Student: The target is an alpha/beta fold hydrolase from Gammaproteobacteria, with this sequence: MKRLYPDIGCYASGYLHTQDDINLYYELSGNPDGIPVLYLHGGPGAGLAPNYRRFFDGNRYRIIAFEQRGCGRSKPFGCTQNNTTAHTLQDIRALREHLQVDKWVLFGGSWGATLALLAAIDAPDTVSGLILRGVFLARQEDRDWFLGPTGGAHSCFLSITRFLLMIFRRP

The starting nanobody, numbered sequentially like the target, is: QVQLQESGGGLVQAGGSLRLSCAASGSISSKYTMTWYRQAPGKQREWVATMYSSGRTNYASSVEGRFTLSRDNAKNTVYLQMNSLKPEDTAVYYCNLFFRGRQYWGQGTQVTVSS

Predicted structure:
């Protein structure tokens, strides 16, 4: 059983604004000069879990999290338009650009693990490592893409299907 | 510390143009994201436009095609060129800078567009 780190507060929060009129809530915690890590929440629509920061040593990591389209504090709430996996991958790219992050570690469990894998395939030069907890393929379009004849599982990370912890890279 | 100074606001007739400036000073580099917001009396603050550190820009649908961002890296200044101004563009315009994990806000500059 892994020990959890102490809970900590956020040192900043704000919104990422998209051209398709989505406002994505994000928050920053931990060490502003630390190793950037993006926390990707699970369960499509769940929003950020209250204790997600406890996965990280707040002295070492700059912990970045956002609420995915239609979730939590992101606007509009409950929106199903423009709420595909491709839109969420575009949001992850835009968040990285907004926060001026060159490379980051991606952390996810369940749906968040699936999303982390997809984001790493989408923009591999921006990912220094992956931390995955129980890969979850919740939607048929995600399963079709990931497992299909042209999907990421055939070409990218054989070790990911075995739940390996990947070591992030430093520049 | 980083300080932001907006300038360039004023009164202009509908159809006219203004150029707003947001100058950043203090301990700063060109690796920032700068965002313009505006707030009309009795309304919530709304997003106008964003310039990322790469120079890429993004605009709210209400201003796209009329407003243009540009940047002078030597002065750490972002400009908002506002053309074809309409009375509904009347607001206090605020710049926001995101730099090294922190946000900074200017005091705002008034833009008034008369019909």
């Amino acid at each position: 059983m892994k020990r959890l780190y102490p809970d900590i507060g956020c040192y900043a929060s704000g919104y990422l604004h998209t051209q398709d009129d989505i406002n994505l809530y994000y928050e920053l915690s931990g060490n502003p000069d630390g190793i950037p890590v993006l926390y990707l929440h699970g369960g499509p629509g769940a929003g950020l879990a209250p204790n997600y920061r406890r996965f990280f040593d707040g002295n070492r990591y700059r912990i970045i999290a956002f609420e995915q389209r239609g979730c939590g504090r992101s606007k509009p709430f409950g929106c199903t338009q423009n709420n595909t996996t491709a839109h969420t991958l575009q949001d992850i790219r835009a968040l990285r650009e907004h926060l001026q992050v060159d490379k980051w570690v991606l952390f996810g469990g369940s749906w968040g693990a699936t999303l982390a894998l997809l984001a790493a395939i989408d923009a591999p030069d921006t990912v220094s490592g992956l931390i995955l907890r129980g890969v979850f393929l919740a939607r048929q379009e995600d399963r079709d893409w990931f497992l299909g004849p042209t999907g990421g599982a055939h070409s990218c990370f054989l070790s990911i299907t075995r739940f390996l912890l990947m070591i992030f890279r430093r520049p | 510390q980083v300080q932001l100074q907006e300038s360039g606001g004023g009164l202009v007739q509908a159809g006219g143009s203004l150029r707003l400036s947001c100058a950043a000073s203090g301990s700063i580099s060109s690796k920032y994201t700068m965002t313009w917001y505006r707030q009309a009396p009795g309304k919530q603050r709304e997003w106008v436009a964003t310039m990322y550190s790469s120079g890429r820009t993004n605009y709210a649908s209400s201003v796209e095609g009329r407003f243009t961002l540009s940047r002078d890296n030597a002065k750490n200044t972002v400009y908002l060129q506002m053309n074809s101004l309409k009375p509904e563009d009347t607001a206090v315009y605020y710049c926001n800078l995101f730099f090294r994990g922190r946000q900074y806000w200017g005091q705002g500059t008034q833009v008034t567009v008369s019909s």

Tutor: All structures here are computed, so every effect on binding is a prediction, not a measurement.

Student: Is there any binding benefit from F98I with G101Y?

Tutor: None. The pair is a predicted liability. In the starting design, Phe98 in CDR3 rests against the target's Leu28 and Leu99 and forms a backbone hydrogen bond with its Gln100, while binder Gly101 only grazes the target's Tyr11 and Leu28. The candidate has no reliable pose. Losing a flat ring or adding bulk at 101 could each be responsible.

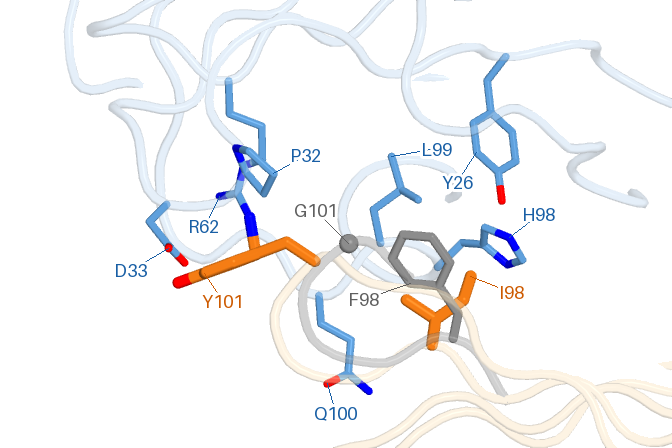
F98I and G101Y near target Pro32, Leu99 and Gln100, with old side chains gray, new ones orange and target residues blue. In every panel, a dashed line is a polar contact in that particular model; the description keeps to bonds found in a majority of the models.

Student: Is this binder improved by Y52F with S54F?

Tutor: It appears not; predicted binding worsens sharply. In CDR2, Tyr52 lies against Glu97 and His98 on a target helix, and Ser54 hydrogen-bonds to that glutamate. Both substitutions remove a hydroxyl, and no convincing pose remains. This charged patch may be poorly suited to purely hydrophobic rings.

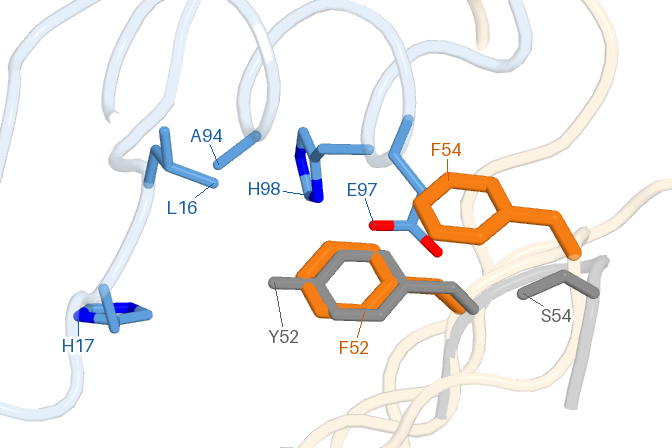
Y52F and S54F laid onto the parent's pose, near target Ala94, Glu97 and His98.

Student: Would K31R with G101V help or hurt the interaction with the target?

Tutor: Help, according to the prediction. In CDR1, Arg31 keeps the lysine's salt bridge to target Asp102 and its packing on target Gln100, and adds a hydrogen bond to the Gln100 backbone. Binder Val101 settles against the target's Pro32, a nonpolar contact glycine lacked. Elsewhere, binder Ser61 gains a hydrogen bond to target Asp21, while binder Asn58 loses one to target Gln19. Either substitution could explain the gain, and the candidate carrying both becomes the parent.

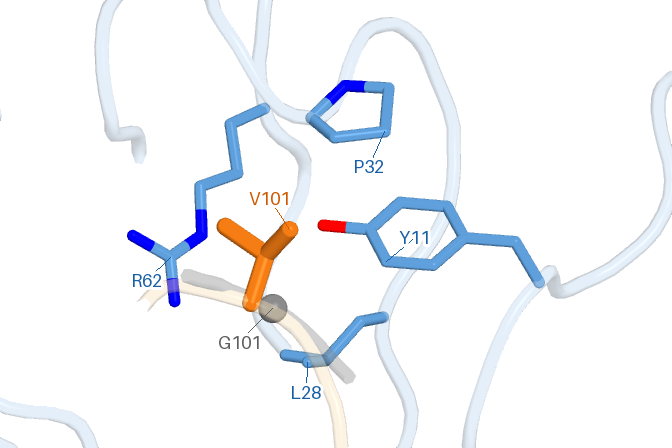
G101V with target Tyr11, Leu28, Pro32 and Arg62.

Student: How does N58Y alter the interaction between binder and target?

Tutor: The predicted interaction is greatly diminished. Asn58 in CDR2 hydrogen-bonds to the backbone of target His17 and leans on target Gln19. With tyrosine, the binder cannot be placed with confidence. A large ring probably fits badly where a short polar side chain approaches the target's strand.

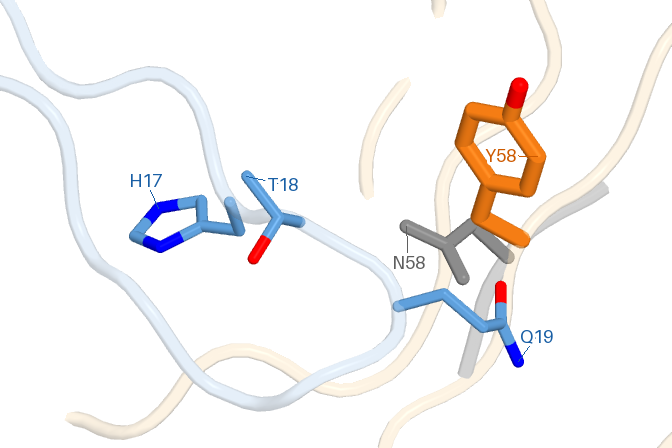
N58Y beside target His17, Thr18 and Gln19.

Student: Does binding benefit from R56D with V101G?

Tutor: No, they are a serious predicted liability, and no dependable pose emerges. Arg56 in CDR2 forms a salt bridge with target Glu97, so aspartate would put like charges together. Returning binder position 101 to glycine also removes the side chain that meets target Pro32. Charge repulsion is a plausible cause, but the effects are not separated.

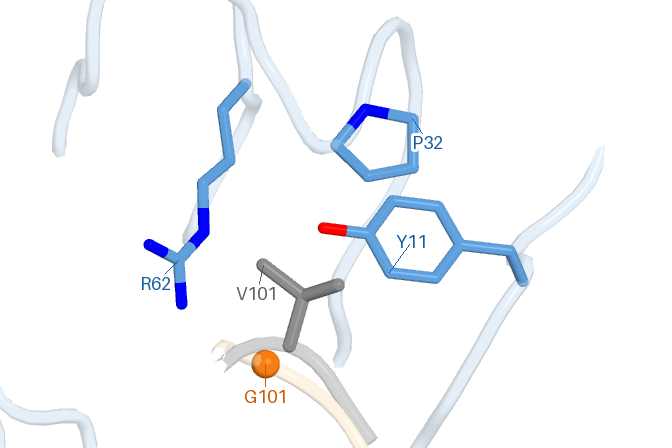
V101G laid onto the parent's pose, near target Tyr11, Pro32 and Arg62.

Student: Is the binder improved by R31N with T33N?

Tutor: It appears not; modeled binding is much worse. Short, neutral Asn31 loses arginine's salt bridge to target Asp102 and only brushes target Gln100. Asn33, also in CDR1, keeps threonine's hydrogen bonds to the target's His98 backbone and Gln100, but its packing shifts from His98 to Gln100. Binder Ser54 and Phe98 lose their hydrogen bonds too, and a new one from binder Gln103 to target Tyr26 apparently cannot compensate.

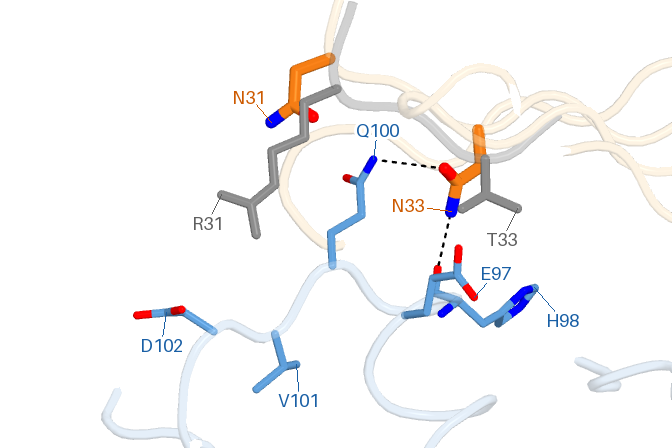
R31N and T33N near target His98, Gln100 and Asp102.

Student: Would F98L with R100S help or hurt?

Tutor: Hurt, the prediction says. Binder Leu98 keeps the backbone hydrogen bond and the contact with target Leu99, but trades target Leu28 for His98. Binder Arg100 in CDR3 only skims the target's Arg62, Leu99 and Gln100, and serine skims just Gln100. Binder Arg31 also stops packing on that glutamine. Leucine may be too small to span the hydrophobic patch, though the serine could contribute.

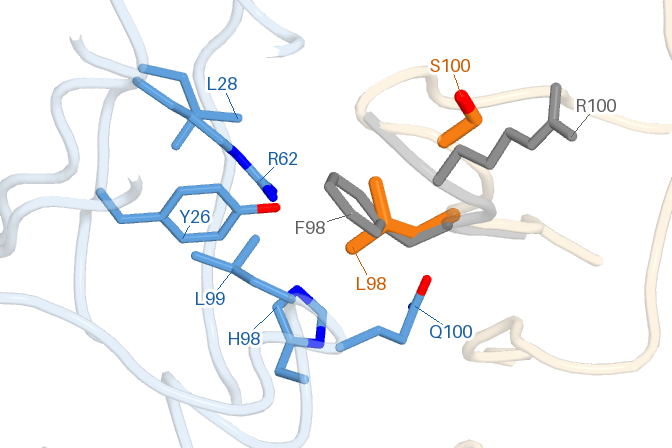
F98L and R100S near target Leu28, Arg62, His98, Leu99 and Gln100.

Student: How does F98W alter the interaction?

Tutor: It is strongly diminished in the prediction. Binder Trp98 keeps phenylalanine's contacts with the target's Leu28, Leu99 and Gln100 backbone, and also reaches its Ala12. These contacts do not explain the drop, but they show that touching more of the target need not help.

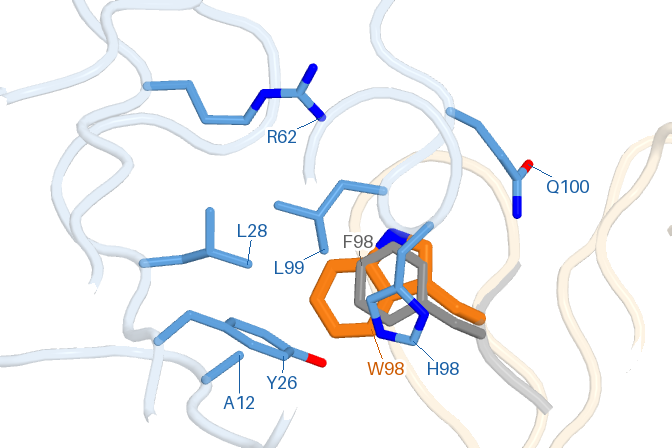
F98W among target Ala12, Leu28, Leu99 and Gln100.

Student: Is there any binding benefit from F99Y?

Tutor: No predicted benefit, and no real harm. With either ring, this CDR3 residue makes only glancing contact with target Gln100, so the added hydroxyl seems to find no partner. The parent keeps Phe99.

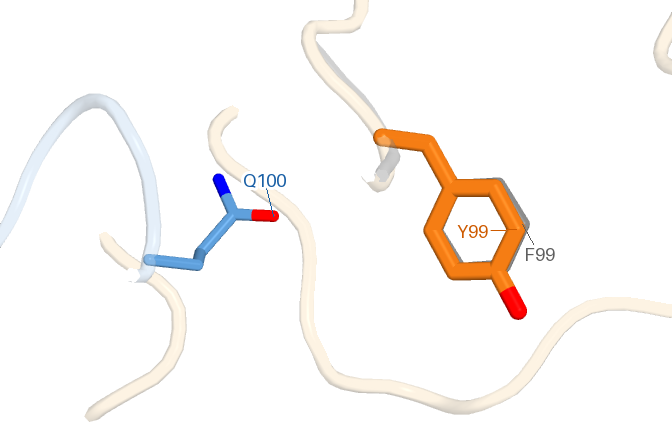
F99Y beside target Gln100.

Student: Is this binder improved by R31Y with Y32N?

Tutor: It appears not; predicted binding falls steeply. Binder Tyr31 still lies against target Gln100, but loses the hydrogen bond to its backbone and the salt bridge to target Asp102. Neighboring position 32 hardly meets that glutamine before or after. The lost charge is the likelier cause, although Tyr32 might help shape CDR1.

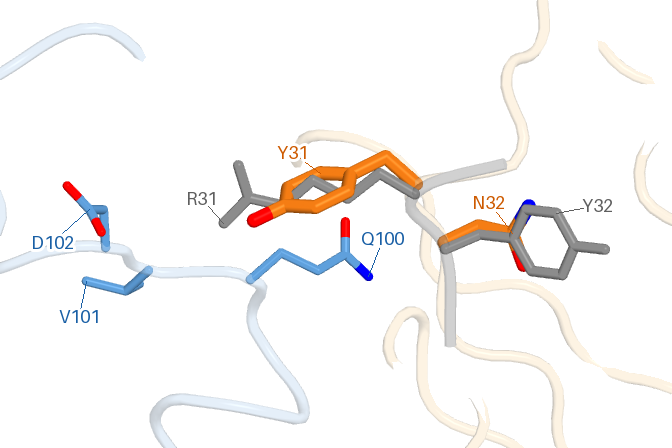
R31Y and Y32N near target Gln100, Val101 and Asp102.

Student: Would N58D help or hurt the interaction?

Tutor: Help, in the model. Binder Asp58 still packs on target Gln19 but gives up asparagine's hydrogen bond to the target's His17 backbone. Meanwhile, binder Tyr59 gains a backbone hydrogen bond to Gln19. Aspartate is nearly the same size as asparagine and may let this stretch settle better against the target's loop, though no salt bridge appears for its charge. This candidate becomes the parent.

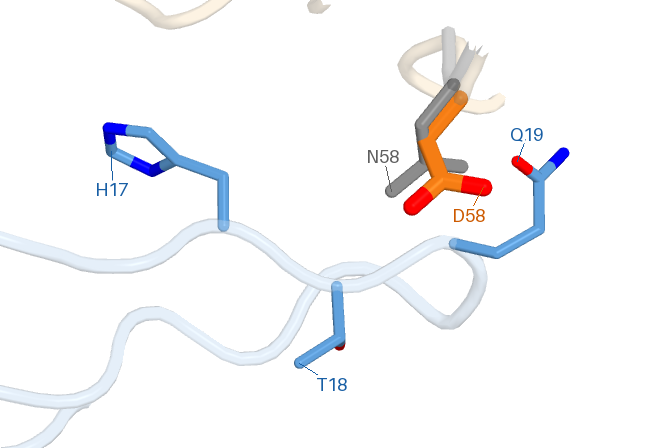
N58D beside target His17, Thr18 and Gln19.

Student: What does R100G do to the interaction?

Tutor: It greatly diminishes the predicted interaction. In the current parent's model, binder Arg100 forms a salt bridge with Asp33 in a target loop. Glycine removes that side chain, and no trustworthy pose is found. Both the lost charge and a more flexible CDR3 could matter.

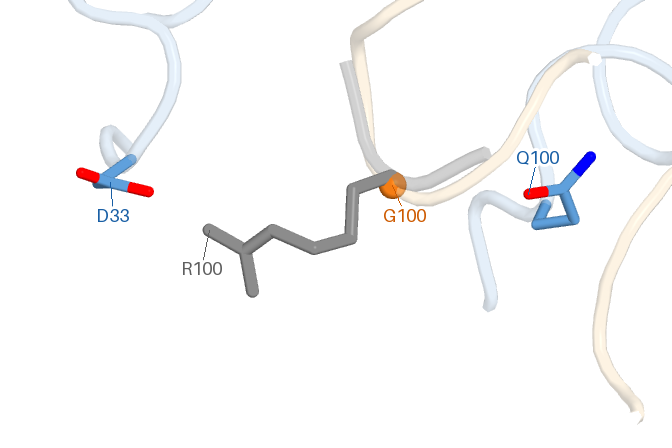
R100G laid onto the parent's pose, near target Asp33 and Gln100.

Student: Any binding benefit from T35R with S53A?

Tutor: None; they are a major predicted liability. Thr35 in CDR1 just reaches target His17, and Ser53 in CDR2 just reaches target Gln100. The candidate has no credible pose, which the loss of such light contacts does not explain. Arginine may be too long for the space, but it is not tested alone.

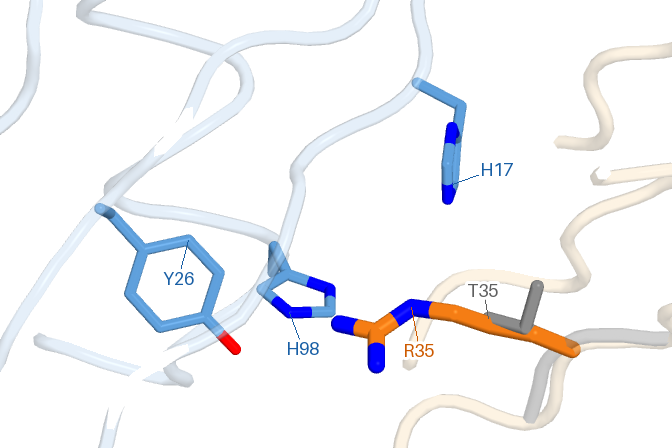
T35R laid onto the parent's pose, near target His17, Tyr26 and His98.

Student: Is the binder improved by D58Y with F98Y?

Tutor: It appears not; computed binding is far worse, with the pose left uncertain. In the parent, Asp58 sits against target Gln19, and Phe98 against target Leu28, His98 and Leu99. Tyrosine at 58 was already unfavorable in the earlier parent, so this pair cannot tell us the effect at 98.

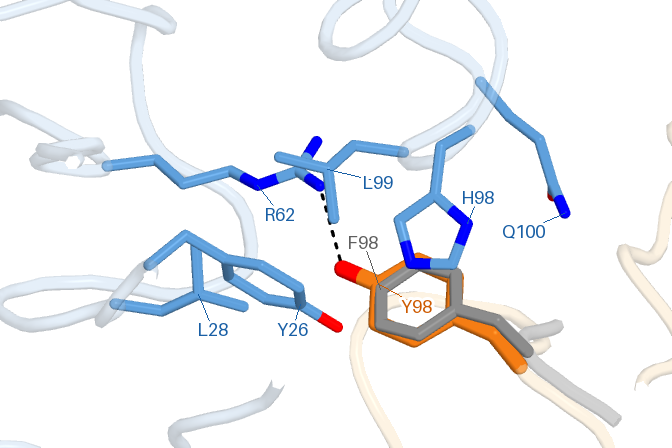
F98Y near target Leu28, Arg62, His98 and Leu99.

Student: Would F98Y alone help or hurt?

Tutor: Hurt, and badly, by prediction. Binder Tyr98 retains the target's Leu28, Leu99 and the backbone bond to Gln100, and gains a hydrogen bond to target Arg62. Yet both it and binder Thr33 lose their packing on target His98. Accommodating the hydroxyl may shift the ring and cost more than the new bond returns.

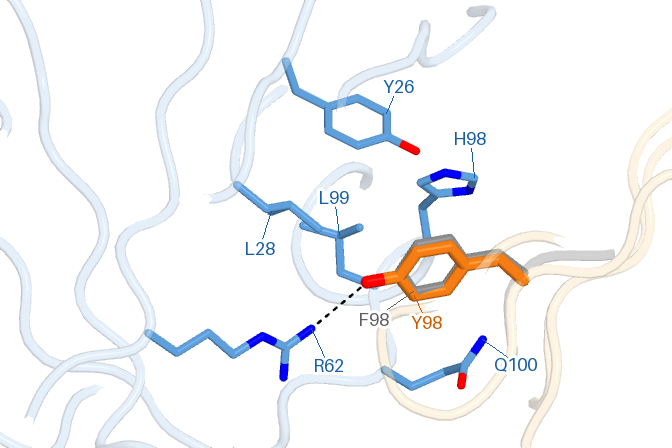
F98Y with target Leu28, Arg62, His98, Leu99 and Gln100.

Student: How do R56A and D58T alter the interaction?

Tutor: The modeled interaction is much diminished. Binder Ala56 scarcely reaches target Glu97, so the salt bridge is gone. Binder Thr58 packs on target Gln19 as aspartate did, but the hydrogen bonds to Gln19 from binder Tyr59 and framework Glu64 disappear. Polar contacts are lost at both sites, so neither substitution takes the blame alone.

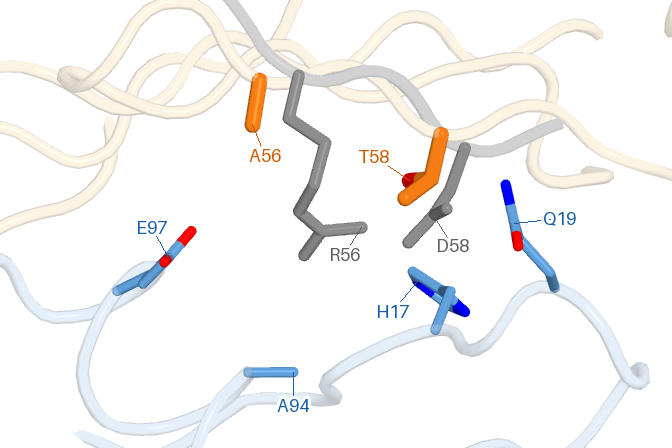
R56A and D58T near target His17, Gln19, Ala94 and Glu97.

Student: Is there any binding benefit from F98W now that the parent has Asp58?

Tutor: None. It is again a large predicted liability. Where binder Phe98 fits against the target's Leu28, His98 and Leu99, tryptophan now yields no reliable pose. Its poor showing in both parents suggests that the bigger ring does not suit this site.

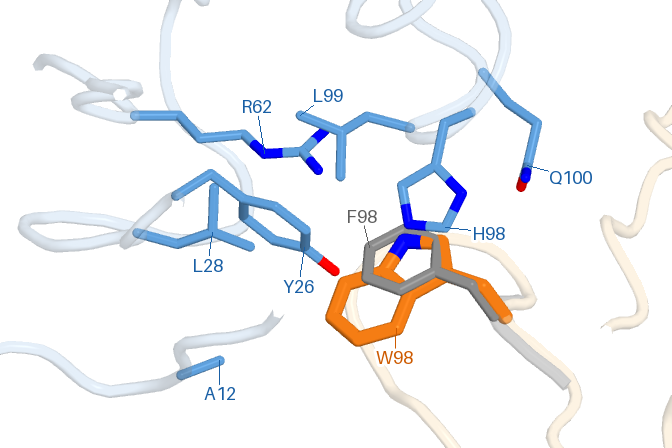
F98W laid onto the parent's pose, near target Ala12, Leu28, His98 and Leu99.

Student: Which design is best overall?

Tutor: The one carrying K31R, N58D and G101V. It is predicted to bind far better than the starting design, with moderate confidence in the interface. Its sequence is: QVQLQESGGGLVQAGGSLRLSCAASGSISSRYTMTWYRQAPGKQREWVATMYSSGRTDYASSVEGRFTLSRDNAKNTVYLQMNSLKPEDTAVYYCNLFFRVRQYWGQGTQVTVSS

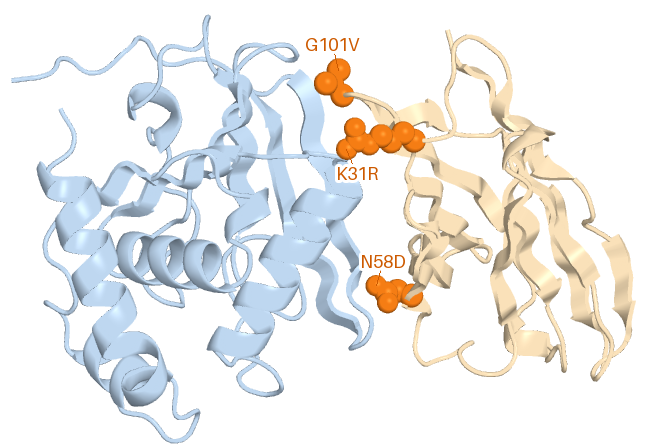
The final complex, with the target pale blue, the binder pale orange and side chains that differ from the start as orange spheres.

Student: What does this target want from a binder?

Tutor: The predictions favor phenylalanine at binder position 98, against the target's Leu28, His98 and Leu99, with positive charges around it: binder Arg31, Arg56 and Arg100 pair with target Asp102, Glu97 and Asp33, respectively. They also favor a short polar residue at 58, with aspartate best among those tried, beside the hydrogen bonds from binder Tyr59 and Glu64 to target Gln19. Valine at 101 suits the target's Pro32, though its contribution is never isolated.

Binder Thr33, Tyr52 and Ser54 provide polar contacts and packing along the target helix. Framework Tyr37 and Trp47 meet target His17, and binder Ser61 and Gln103 bond to target Asp21 and the Ser13 backbone, though none of these is varied. Binder position 99 accepts either phenylalanine or tyrosine.

The predictions argue against tyrosine or tryptophan at 98, tyrosine at 58 and glycine at 100. From paired substitutions, they more tentatively discourage aliphatic residues at 98, removing the positive charge at 31 or 56, and adding bulk at 35 or 54.